The binder covered a patch of the heme-degrading monooxygenase HmoA, from Pseudomonadota, where a helix lies beside beta strands. The helix presented small alanines among charged side chains and tyrosines, and the strands added tryptophans and acidic residues. All structures and outcomes here were computed rather than measured, so every effect on binding is a prediction.

Target sequence: MIATIWRFRVRPEMATEFARAYGPRGDWVHLFERAPGYAGTELLKLHGEPATWLTIDRWQSEAHYAHAKASLADEYAALDRRCEAYTYDETWLGLHTVID

Starting sequence of the 93-residue helical minibinder: MSLFEMFLRELREALRELEATEEPSEESLSRALSRIRRIFRRYAPAMGLSDLYFAAREASSVLFEDLSPEEKLEYIIRFLRSVIEEVEEAARQ

Each step changed the parent sequence, meaning the best binder up to that point.

## Step 1: R81E

Binder R81, in helix 4, had no lasting contact with the target. R81E left the modelled interaction essentially unchanged and was not kept. The glutamate found no partner either, which probably explains why reversing the charge mattered so little.

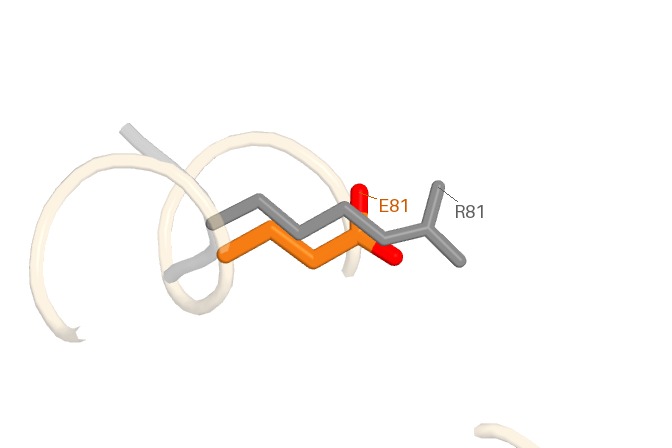
R81E, with the old side chain gray and the new one orange; target residues, blue in other close-ups, are too distant to appear. The close-ups each come from a single predicted structure, whose polar contacts are dashed; the description keeps to bonds found in a majority of the models.

## Step 2: S60W

Binder S60, in helix 3, hydrogen-bonded to the backbone of target E90 and W92. With S60W the modelled interaction got weaker, and serine stayed. Tryptophan rested against target T91 but lost those bonds, suggesting that bulk was a poor substitute for a hydroxyl matched to the strand.

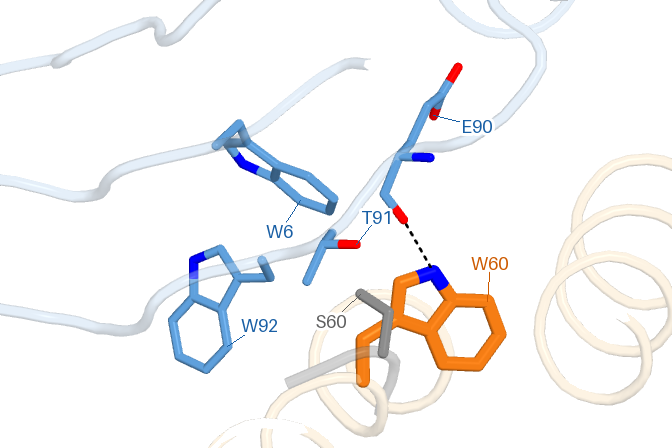
S60W beside target W6, E90, T91 and W92.

## Step 3: P45I

Binder P45, in helix 2, lay against target A77. P45I was predicted to be advantageous and entered the parent sequence. Isoleucine reached target D74 as well as A77, while binder R41 shifted its packing from target E84 to A77. The larger hydrophobic side chain probably covered this part of the helix more fully.

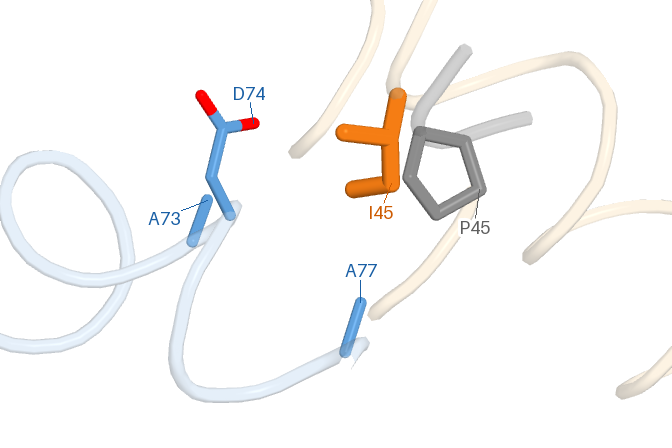
P45I with target A73, D74 and A77.

## Step 4: R42E

Binder R42, in helix 2, had no steady partner, although in the starting design it had been near target R81. R42E strengthened the modelled interaction and was carried forward. Glutamate formed a salt bridge with target R81, and binder R37 gained one with target E84. Placing an acid opposite a positive charge was the likely benefit.

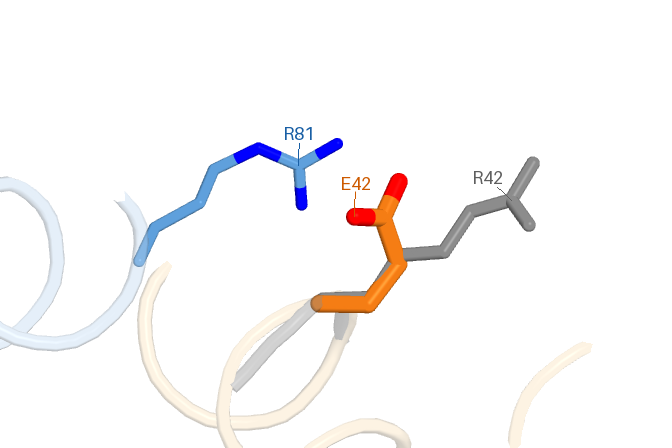
R42E opposite target R81.

## Step 5: A46P+F64A+E65M

Binder F64, in helix 3, leaned on target L93, whereas binder A46 in helix 2 and E65 in a loop had no stable contacts. By the model, A46P+F64A+E65M was more likely to bind, and it became the parent sequence. A64 only grazed target T91 and L93, P46 and M65 stayed unengaged, and binder I45 gained contact with target A73. These contacts did not clearly explain the gain, and no single change could be credited.

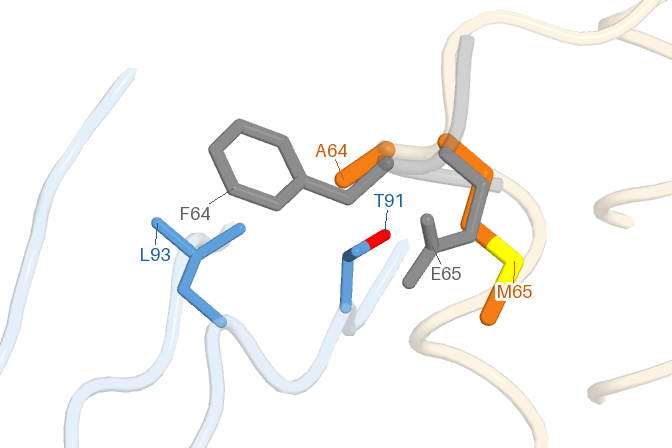
F64A+E65M with target T91 and L93.

## Step 6: R37A+S50R+R57P

Binder R37 in helix 2 and R57 in helix 3 both formed salt bridges with target D80 and E90. R57 also touched target W6 and hydrogen-bonded to Y76, while binder S50 skimmed target A70 and A73. R37A+S50R+R57P was predicted to be severely damaging and was dropped. A37 touched nothing and P57 kept only target W6. New salt bridges, from binder R50 to target D74 and binder R41 to target E90, evidently did not compensate. Lost arginine contacts and a proline within the helix may both have contributed.

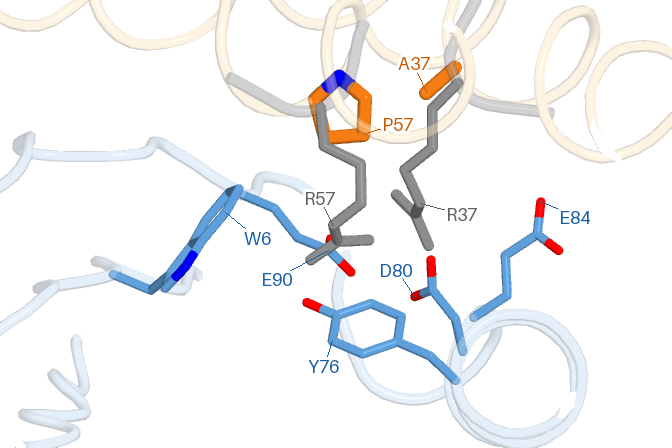
R37A+R57P with target W6, Y76, D80, E84 and E90.

## Step 7: Y53L

Binder Y53, in helix 3, sat against target Y76 and A77 and hydrogen-bonded to D80. Y53L made binding less likely in the model and was discarded. Leucine retained only target A77, so the ring's reach and its hydroxyl probably mattered.

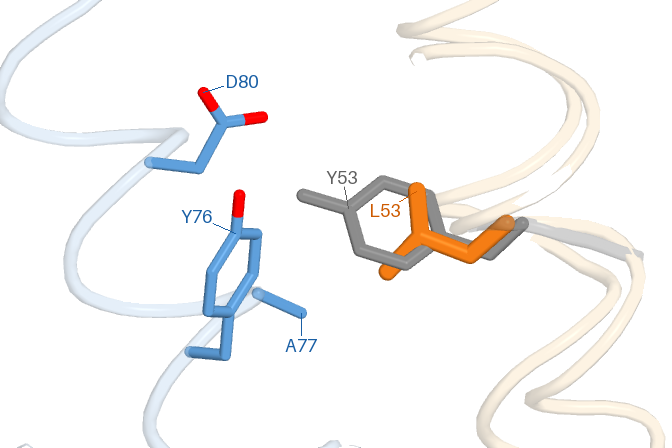
Y53L with target Y76, A77 and D80.

## Step 8: S61F

Binder S61, in helix 3, touched target W92. S61F was predicted to be tolerated, without a gain, so the parent sequence stood. Phenylalanine spread across target W92, L93 and G94, but the wider contact apparently added little.

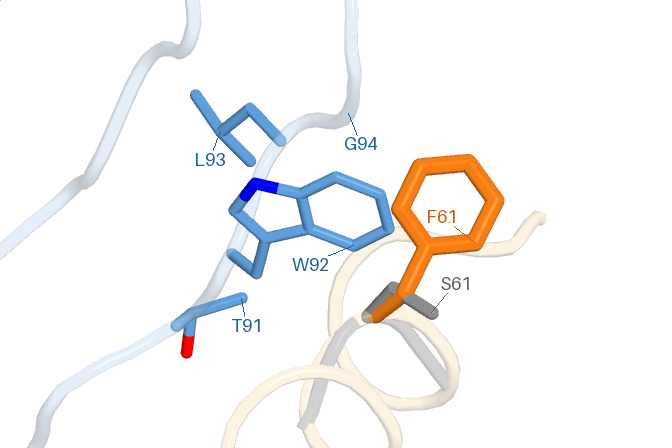
S61F along target T91, W92, L93 and G94.

## Step 9: F54E

Binder F54, in helix 3, nestled among target K69, A73 and Y76. The F54E variant was far less likely to bind, by the model, and was set aside. It could not be placed reliably on the target, so its contacts were unknown. A carboxylate plausibly suited this largely nonpolar spot poorly.

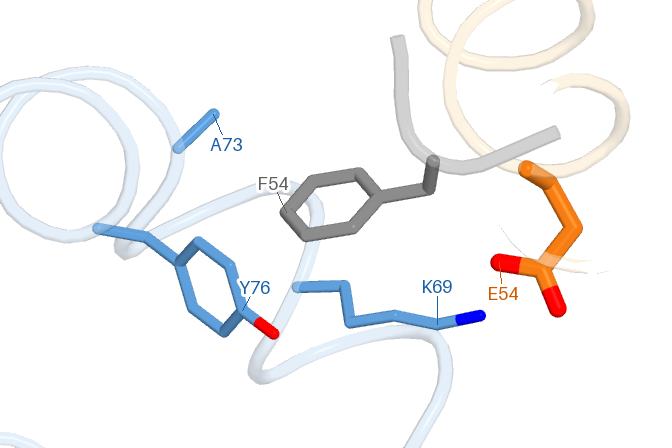
F54E, overlaid on the parent's pose, with target K69, A73 and Y76.

## Step 10: E42D

Binder E42 formed a salt bridge with target R81. E42D made no appreciable difference to predicted binding, and glutamate remained. Aspartate kept the bridge, suggesting that charge counted for more than length here.

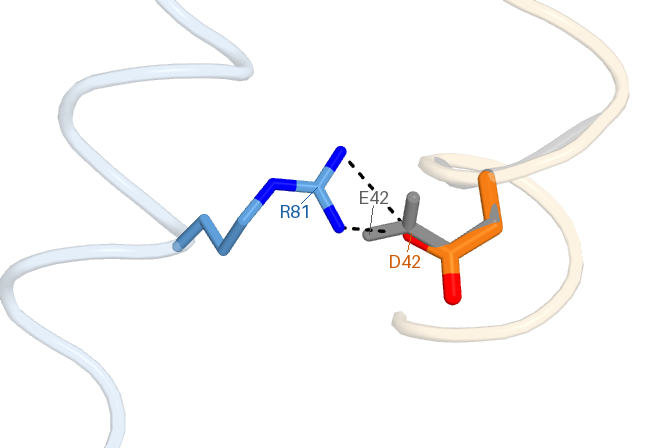
E42D opposite target R81.

## Step 11: S30R+F54Y+E58Q

Binder S30, in helix 2, hydrogen-bonded to target D89, and binder F54 contacted target K69, A73 and Y76. Binder E58, in helix 3, paired with target K69 and lay against W92. The modelled interaction weakened with S30R+F54Y+E58Q, which was not adopted. R30 touched target D89 without the hydrogen bond, and Q58 lost the salt bridge. Y54 kept the ring's contacts and added a bond to the target K69 backbone, while binder I45 lost target A73. The missing polar pairs may explain the decline, though no change was isolated.

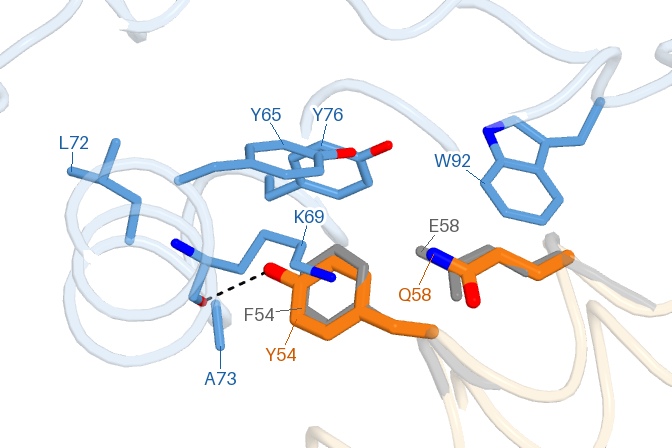
F54Y+E58Q with target residues including K69, A73, Y76 and W92.

## Step 12: E58K

This change reversed the charge of binder E58, the partner of target K69 and neighbor of W92. Predicted binding became much weaker, and E58K was rejected. Lysine still touched target W92, but the salt bridge disappeared, and binder R37, Y53 and S60 also lost contacts. Together with step 11, this suggested that target K69 favored an acidic partner.

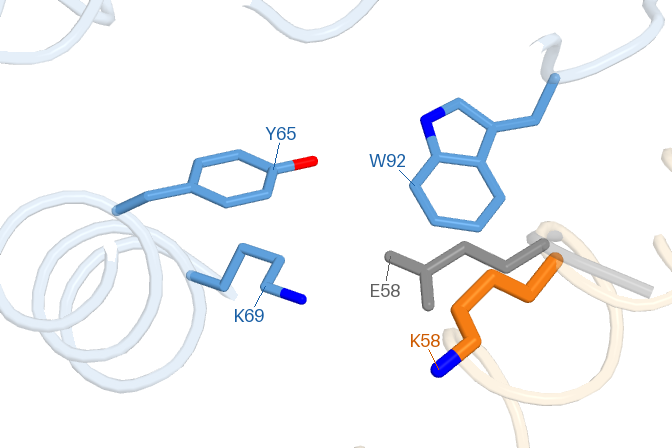
E58K with target Y65, K69 and W92.

## Step 13: R38M

Binder R38, in helix 2, rested on target E84. R38M was neutral in the model and was not retained. Methionine made the same contact, so a long side chain seemed sufficient without the charge.

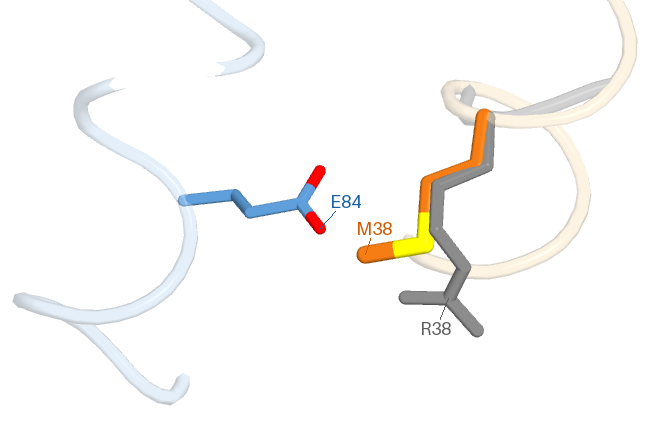
R38M beside target E84.

## Step 14: R41H

Binder R41, in helix 2, formed salt bridges with target D80 and E84 and lay against target A77 and the like-charged R81. R41H was predicted to be damaging, so arginine stayed. Histidine still touched target A77 and R81 and bonded to the A77 backbone, but made neither bridge. Binder E42 lost its bridge to target R81, while binder R38 gained one to target E84. The ring may have fitted this charged cluster poorly.

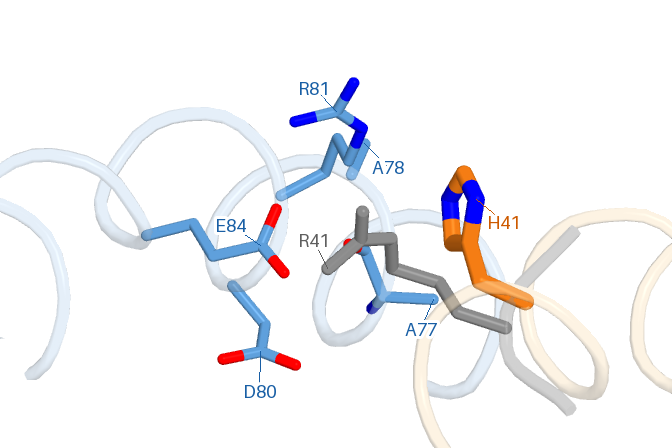
R41H with target A77, A78, D80, R81 and E84.

## Step 15: R37D+L63R+A64V

Binder R37 bridged to target D80 and E90. In helix 3, binder L63 brushed target R7, D89 and T91, and binder A64 brushed target T91 and L93. R37D+L63R+A64V was about as likely to bind, by the model, as the parent sequence, which was retained. D37 sat near the like charge of target D80, and binder R57 and S60 each lost hydrogen bonding. R63 paired with target D89 despite nearby target R7, and V64 met target L93. Gains may have offset losses, or R37 may have mattered less than its contacts implied.

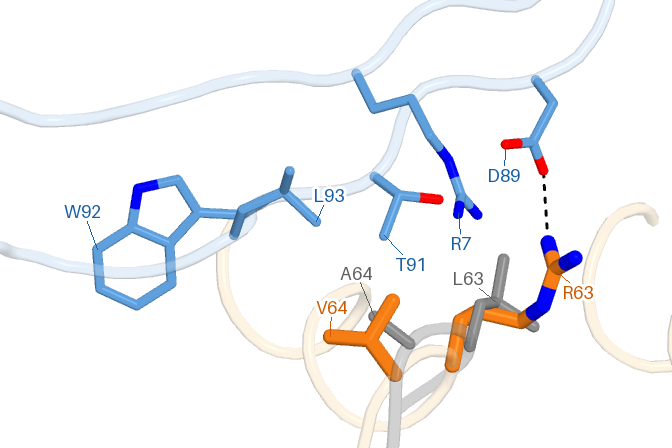
L63R+A64V with target R7, D89, T91, W92 and L93.

## Step 16: R41N

Binder R41 still bridged to target D80 and E84, beside A77 and R81. The model tolerated R41N, but the change was not carried forward. Asparagine hydrogen-bonded to target R81 and the A77 backbone. The same salt bridges were lost and gained as with histidine, so their loss alone could not explain step 14. The extra bond to target R81 may have made the difference.

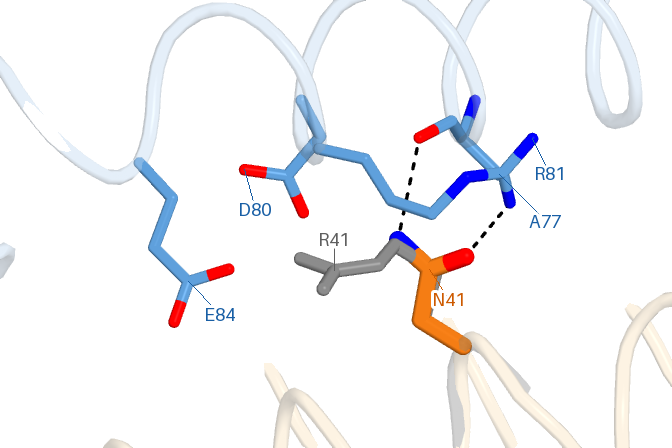
R41N with target A77, D80, R81 and E84.

## Step 17: E42D+I45A+S60Q

Binder E42 paired with target R81, binder I45 covered target A73, D74 and A77, and binder S60 bonded to the backbone of target E90 and W92. E42D+I45A+S60Q greatly weakened the modelled interaction and was dropped. D42 kept its bridge, A45 scarcely reached the helix, and Q60 held target E90 but lost the W92 bond. Since E42D alone had been neutral, I45A, S60Q or both were probably responsible.

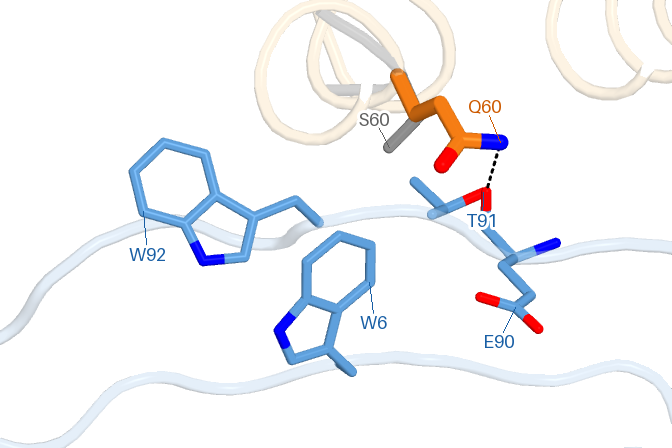
S60Q with target W6, E90, T91 and W92.

## Step 18: S50A

Binder S50, in helix 3, made glancing contact with target A70 and A73. Predicted binding held steady with S50A, and serine was kept. Alanine only grazed target A73, consistent with a position on the rim of the interface.

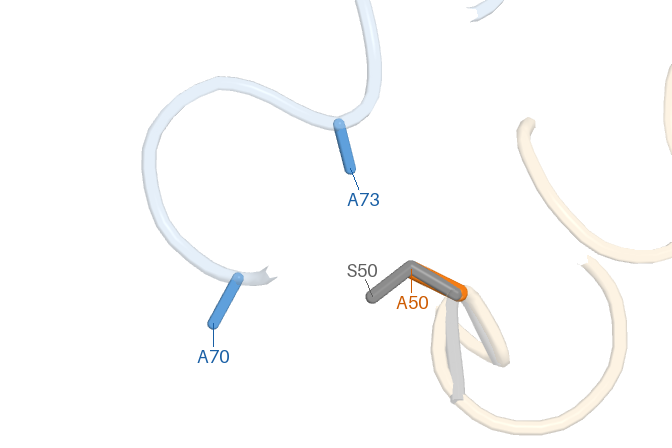
S50A near target A70 and A73.

## The resulting design

The best design came from step 5 and carried R42E+P45I+A46P+F64A+E65M. By the model it was far more likely to bind than the start, and its interface was predicted with confidence.

Final sequence: MSLFEMFLRELREALRELEATEEPSEESLSRALSRIRRIFREYAIPMGLSDLYFAAREASSVLAMDLSPEEKLEYIIRFLRSVIEEVEEAARQ

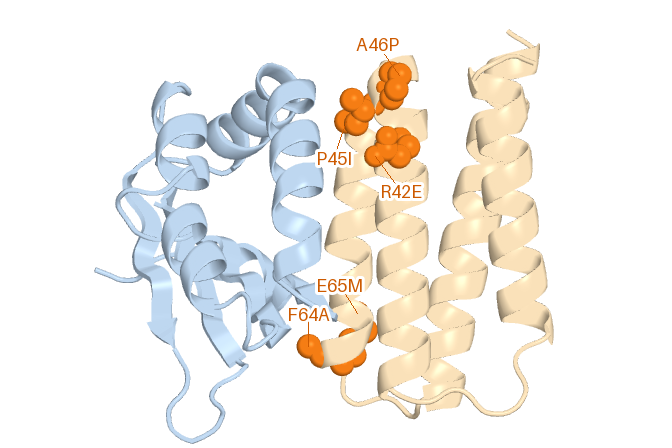
The final complex, with the target pale blue, the binder pale orange and side chains that differ from the start as orange spheres.

Along the target helix, the predictions favored hydrophobic cover: isoleucine at binder position 45, an aromatic ring at 54, and a tyrosine at 53 that also reached target D80. They favored acids at binder 42 and 58, facing target R81 and K69 respectively, and a small serine at binder 60 to bond with the strand backbone. Binder R37 and R57 engaged target D80 and E90, though neither was tested alone. Binder position 41 accepted arginine or asparagine, while the single changes at 38, 50, 61 and 81 made little difference.

The predictions argued against bulk at binder 60, an acid at 54, a positive charge at 58, leucine at 53 and histidine at 41. Less certainly, because the evidence came from combined changes, they also disfavored alanine at 45 and proline at 57.